Mutating a helical minibinder against an Actinomycetota transcriptional repressor

The starting design is a 76-residue minibinder with two helices, modelled against a transcriptional repressor from Actinomycetota. All structures and binding outcomes here are computed, and none comes from an experiment.

Target: MSIDEVLRAQDFRVTRARTLVWQVLDEAQSHLSAADILQRVHDYDESINSSSVYRALSLFAELELVRETRQGELSTWEPAHDDAVIHLRCELCDITIHFDAPTVNNLRKQVGNITNFTPTSIDVRISGVCESCSSAT

Starting design: QIKIILIIIIQTITRRIARRIRRRAEEYVRRRREEEEEEEENEEKEDEEANAYFQAHLAIDYVYKLSQKIIKIILQ

Computed backbone of the complex, before any changes:
Amino acid sequence: MSIDEVLRAQDFRVTRARTLVWQVLDEAQSHLSAADILQRVHDYDESINSSSVYRALSLFAELELVRETRQGELSTWEPAHDDAVIHLRCELCDITIHFDAPTVNNLRKQVGNITNFTPTSIDVRISGVCESCSSAT
Amino acid sequence: QIKIILIIIIQTITRRIARRIRRRAEEYVRRRREEEEEEEENEEKEDEEANAYFQAHLAIDYVYKLSQKIIKIILQ
Repeated sequence: MSIDEVLRAQDFRVTRARTLVWQVLDEAQSHLSAADILQRVHDYDESINSSSVYRALSLFAELELVRETRQGELSTWEPAHDDAVIHLRCELCDITIHFDAPTVNNLRKQVGNITNFTPTSIDVRISGVCESCSSAT
Repeated sequence: QIKIILIIIIQTITRRIARRIRRRAEEYVRRRREEEEEEEENEEKEDEEANAYFQAHLAIDYVYKLSQKIIKIILQ
């Protein structure tokens, strides 16, 4: 189902700002900050103002199409997903690395089997020092 | 060890600056909502609030990017 169809199904107007913000997030390989999103949207259409971008992000977050995460005070956005993902953050250079791990899937199964609790998302974050920063010292 | 200590200090200062930026935006929006007369919401006010939050996000991103550049210089 396209973003246009999702928006119409919920009685929201399909606007160029909303379409471009979604396209930028969907094309990205990683979390994007507000500046990253704005620049990529402007690569397609410079006339889109920043308030329109933020309103689109806020709407998508409200509709659970996008997830906002915060590292310290820095917010980043990505399409919402159910996949178990491990987020590695370097404390020195702040690079973020994503990978799937069987361990997160095992954690999901264990939680689901223990009680009547049904997890809808699991977000595993690990802080440390990347190889580049470790080698530089 | 001194490079790591410097990096930690820079990251601490960066977080403090970023937190202050976020708090200023939140206080601005809160004050406008509290000073609102019994008038209906309008798109102009919603747009002003969205812009305030987004500008804070942009400023925070800039501060973190600057911090990363400084850390890379320290690590070279």

The binder's second helix makes most of the contacts. Its F54 sits among target A34, L38, S50, V53 and Y54, with binder H57 and L58 packing alongside, while I60 and Y64 rest on target E73 and L74. From the first helix, R19 and R22 form salt bridges with target E73. Each mutant is compared with the parent sequence, the best design up to that point.

1. I60W replaces an isoleucine that packs against target E73 and L74. The mutant is predicted to bind worse and is discarded. It has no reliable modelled pose, but the indole may be too bulky for this spot.

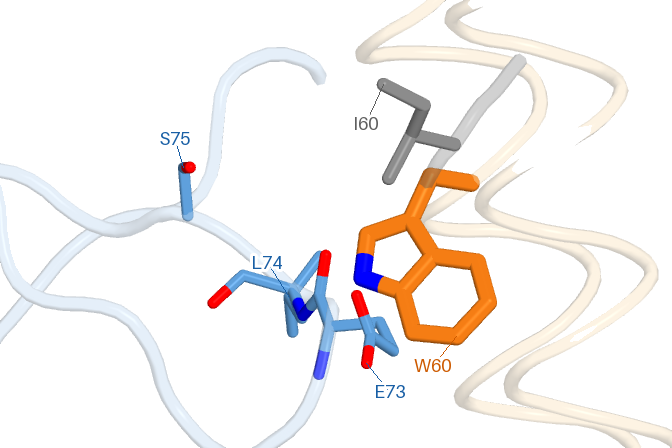
I60W beside target E73, L74 and S75, with the old side chain gray, the new one orange and target residues blue. Here and below, any dashes link polar atoms that lie close in one sampled model; the text counts only contacts that most of the models share.

2. Y53F/F54Y removes a hydroxyl from the binder ring lying on target Y54 and adds one to the ring beside target A34, L38 and V53. The pair is predicted to be deleterious and is dropped. Its placement is uncertain; burying a hydroxyl among nonpolar groups could be costly, though neither mutation is isolated here.

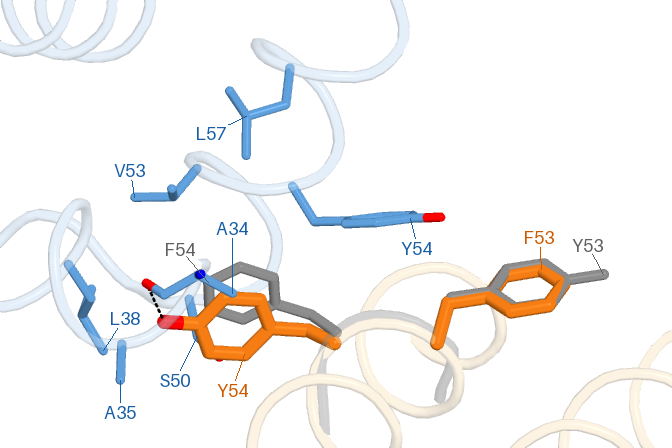
Y53F/F54Y with target A34, L38, S50, V53 and Y54.

3. D47T/I60V alters an aspartate paired with target R55 and the isoleucine on target E73 and L74. Predicted binding is impaired, so the parent sequence stays. No dependable pose emerges, and the lost charge, the shorter side chain or both may be responsible.

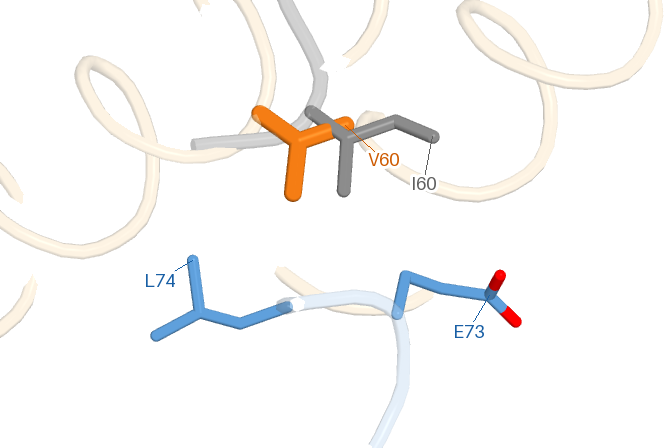
I60V near target E73 and L74.

4. Y53M exchanges the binder tyrosine resting on target Y54 for a flexible thioether. The mutation is predicted to be neutral and is not kept. Methionine packs on the same residue, suggesting that this contact does not need a ring.

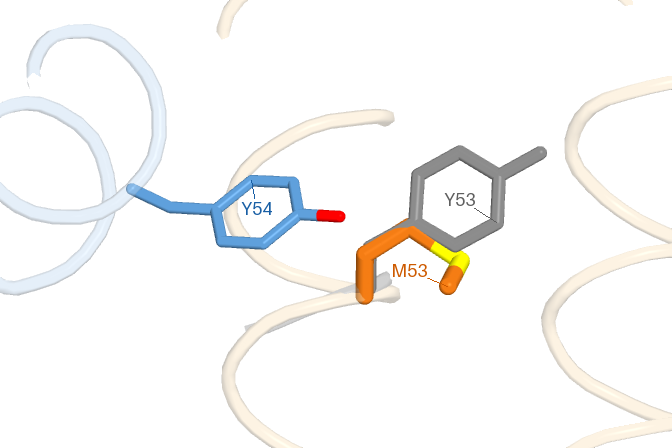
Y53M against target Y54.

5. Q68N shortens a second-helix glutamine with no stable target contact. Predicted binding is essentially unchanged, and the parent sequence stands. The asparagine grazes target C93, while binder R22 loses its hydrogen bond to target S75, which therefore seems dispensable.

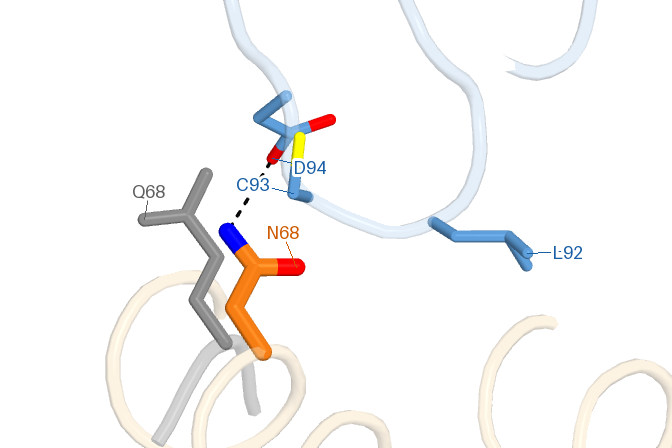
Q68N near target L92, C93 and D94.

6. R22K/L58R changes an arginine that bonds to target E73 and S75 and lies against R70, together with a leucine on target A34 and A35. This mutant is predicted to bind worse and is set aside. Without a trustworthy pose, two explanations remain: lysine offers fewer hydrogen bonds, and arginine brings charge to a nonpolar patch.

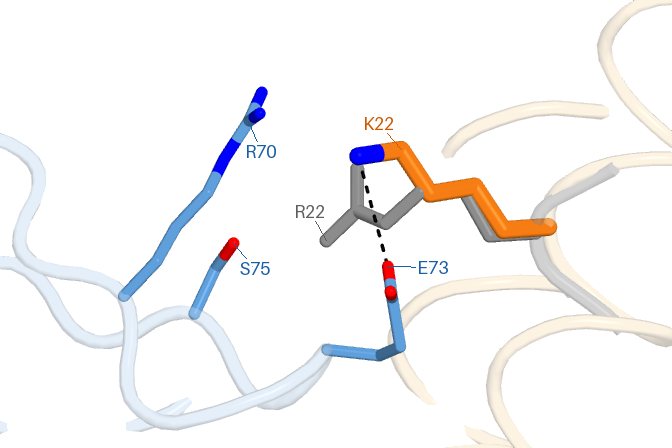
R22K with target R70, E73 and S75.

7. Y64R replaces a tyrosine that packs on target E73 and L74 and hydrogen-bonds to the E73 backbone. The substitution is predicted to impair binding and is rejected. The complex cannot be modelled with confidence, but a positive charge near the glutamate apparently cannot replace the ring and its hydroxyl.

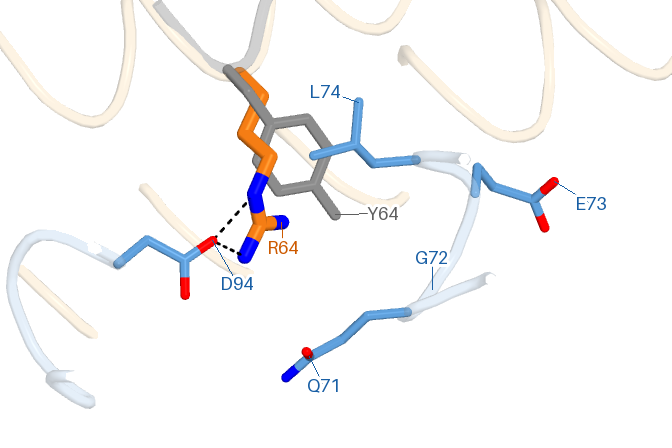
Y64R beside target G72, E73 and L74.

8. Y53L/Q68K changes the binder tyrosine on target Y54 and the glutamine that lacks a steady partner. The combination is predicted to be neutral and is not adopted. Leucine maintains the packing on target Y54, and lysine reaches target D94 without evident benefit.

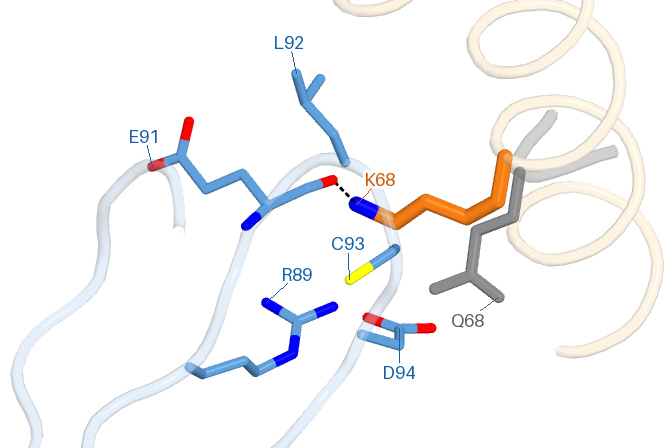
Q68K near target E91, C93 and D94.

9. R19E/Q55Y reverses the charge of an arginine paired with target E73 and enlarges a glutamine that just brushes target S50. The mutant is predicted to bind worse, leaving the parent sequence in place. Its pose is unresolved. Repulsion between the two glutamates is plausible, although the tyrosine may also contribute.

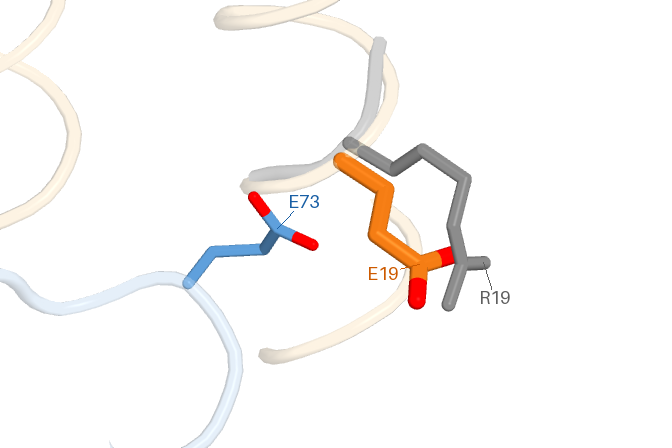
R19E beside target E73.

10. E43D/N51G shortens a second-helix glutamate with no lasting contact and removes an asparagine hydrogen-bonded to target S50. The pair is predicted to improve binding and becomes the parent sequence. D43 lightly touches target R55, G51 grazes target S51, and binder R22 loses its bond to target S75. These faint contacts do not explain the gain.

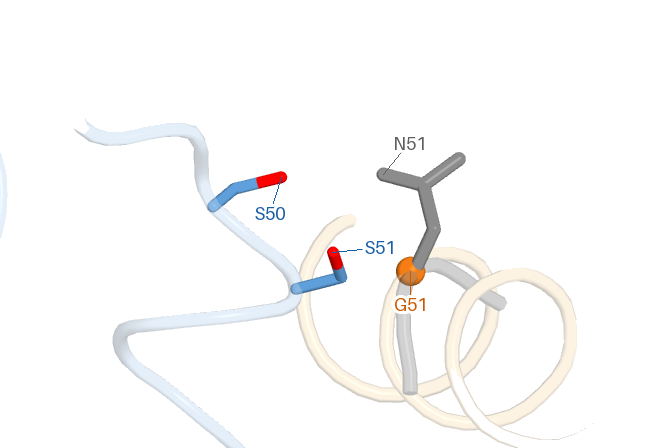
N51G next to target S50 and S51.

11. F54M replaces the binder ring seated among target A34, L38, S50, V53 and Y54. Predicted to be beneficial, it is carried forward. Methionine retains all those partners, while binder D47 gains a hydrogen bond to target S51 and binder H57 now packs on target A34. A flexible nonpolar chain probably fits the pocket more easily, letting its neighbours settle against the target.

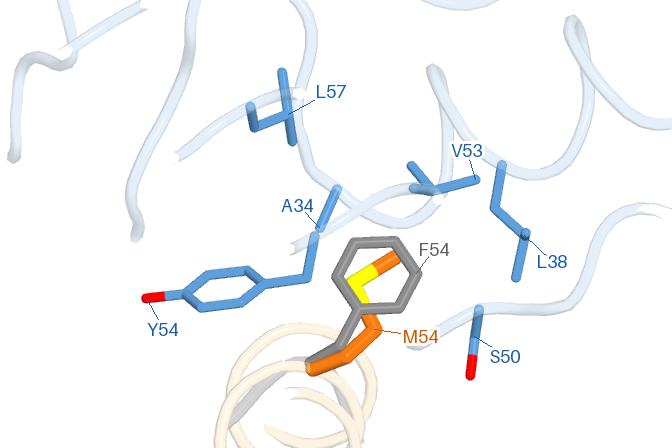
F54M among target A34, L38, S50, V53 and Y54.

12. A50M/M54Q enlarges an alanine on target S51 and R55 and makes the pocket methionine polar. The mutant is predicted to bind far worse and is discarded. Binder Q54 keeps target S50 and Y54 but loses A34, L38 and V53. Binder M50 packs on target Y54 and R55, leaving S51, and binder I4 loses target T137. An amide probably suits the nonpolar pocket poorly, though added bulk at position 50 may share the blame.

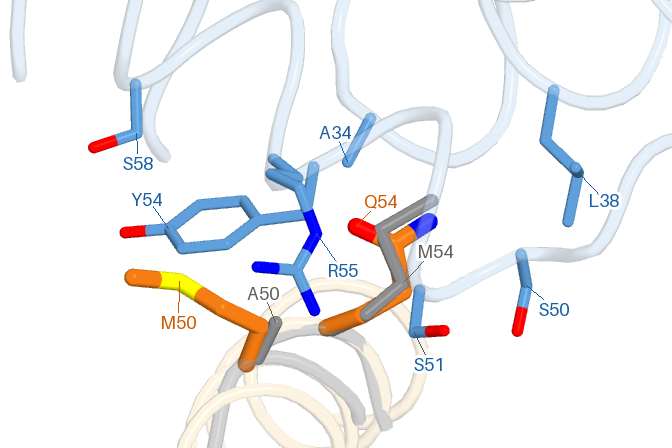
A50M/M54Q with target A34, L38, S50, S51, Y54 and R55.

13. E40N/A52V changes a loop glutamate and a second-helix alanine, neither in steady contact with the target. Binding is predicted to improve, and both mutations join the parent sequence. The new residues also lack stable target contacts, so any effect is presumably indirect, perhaps through the binder's own fold.

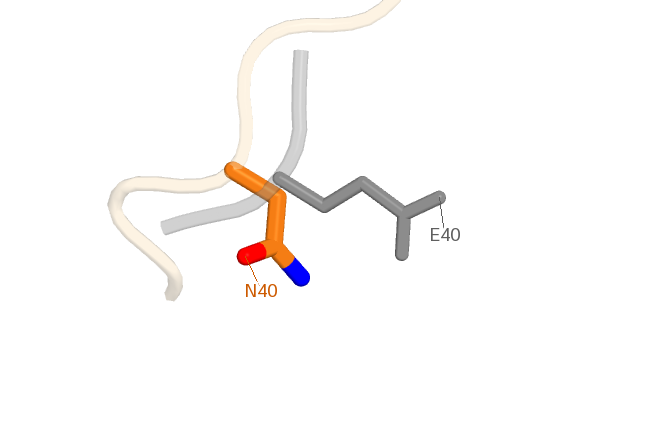
E40N, with no target residue close enough to be drawn.

14. Y53M again replaces the binder tyrosine on target Y54, now in the updated parent sequence. The prediction is neutral, and tyrosine stays. Methionine preserves the contact and binder A50 also reaches target Y54, apparently adding little.

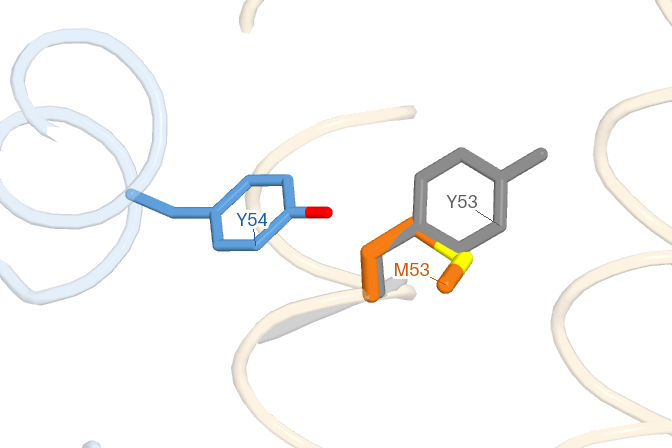
Y53M beside target Y54.

15. G51Q/Y53L gives a side chain to the glycine grazing target S51 and puts leucine in place of the ring on target Y54. The mutant is predicted to bind about as well as the parent sequence, which is retained. Both contacts persist, so glycine does not appear essential at binder position 51.

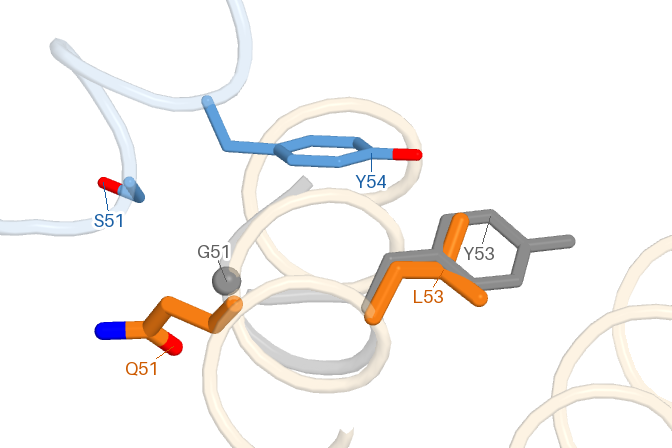
G51Q/Y53L with target S51 and Y54.

16. Y53F removes only the hydroxyl from the binder ring on target Y54. It is predicted to make no appreciable difference and is not kept. Phenylalanine packs on the same residue. This tolerance points to F54Y as the likelier cause of the predicted loss in mutant 2, although the parent sequence has since changed.

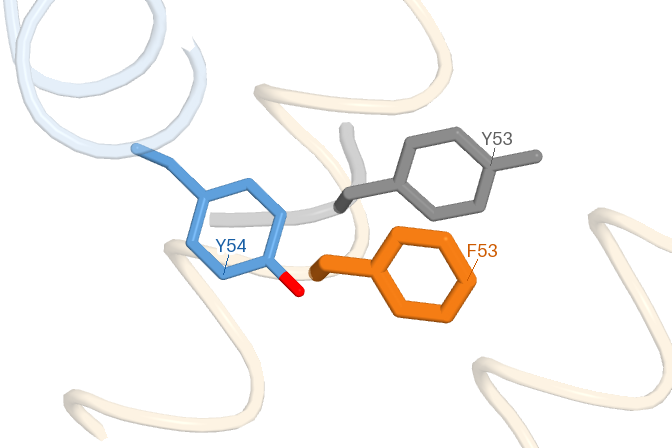
Y53F against target Y54.

17. Q11R/K45I replaces a first-helix glutamine, by now hydrogen-bonded to the backbone of target E91, and a second-helix lysine with no steady partner. The mutant is predicted to bind better and is adopted. Neither new residue holds a stable target contact, so the interface offers no explanation, and neither mutation can be credited alone.

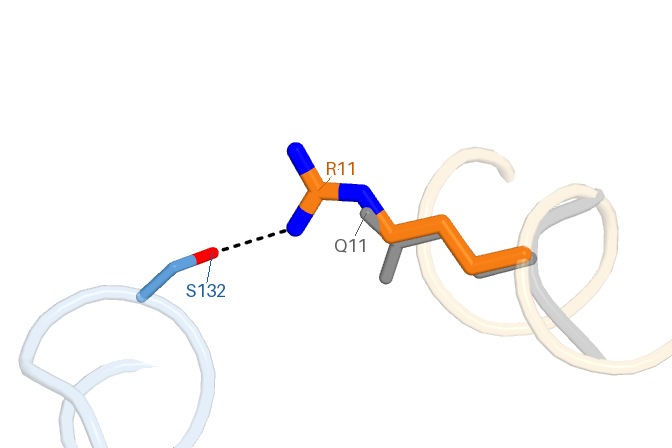
Q11R near target S132, with the old binder laid onto the new pose.

Mutant 17 is the best design overall, carrying Q11R/E40N/E43D/K45I/N51G/A52V/F54M. It is predicted to bind far better than the starting design, and its interface is modelled with confidence.

Final design: QIKIILIIIIRTITRRIARRIRRRAEEYVRRRREEEEEENENDEIEDEEAGVYMQAHLAIDYVYKLSQKIIKIILQ

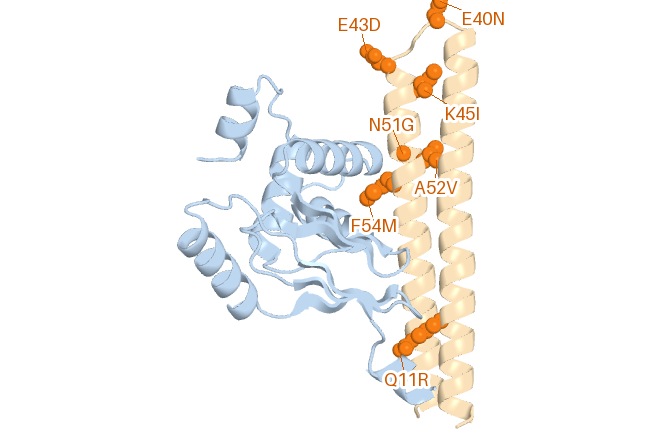
The final complex, with the target pale blue, the binder pale orange and side chains that differ from the start as orange spheres.

The predictions favor a helix that presents a flexible nonpolar side chain, best methionine among those tried, at binder position 54 to the pocket around target A34, L38, V53 and Y54. Binder A50, H57 and L58 pack around it, and Q55 and D61 hydrogen-bond to target S50 and S33. At target E73 and L74, they favor keeping binder I60 and Y64, with R19 and R22 supplying salt bridges to E73. Binder position 53 accepts tyrosine, phenylalanine, leucine or methionine, and position 68 tolerates different polar residues.

The predictions disfavor tryptophan at binder position 60 and arginine at 64. On the weaker evidence of paired mutations, they also argue against polar groups at 54, charge at 58, an acid at 19, lysine at 22, bulk at 50 or 55, valine at 60 and loss of the aspartate at 47.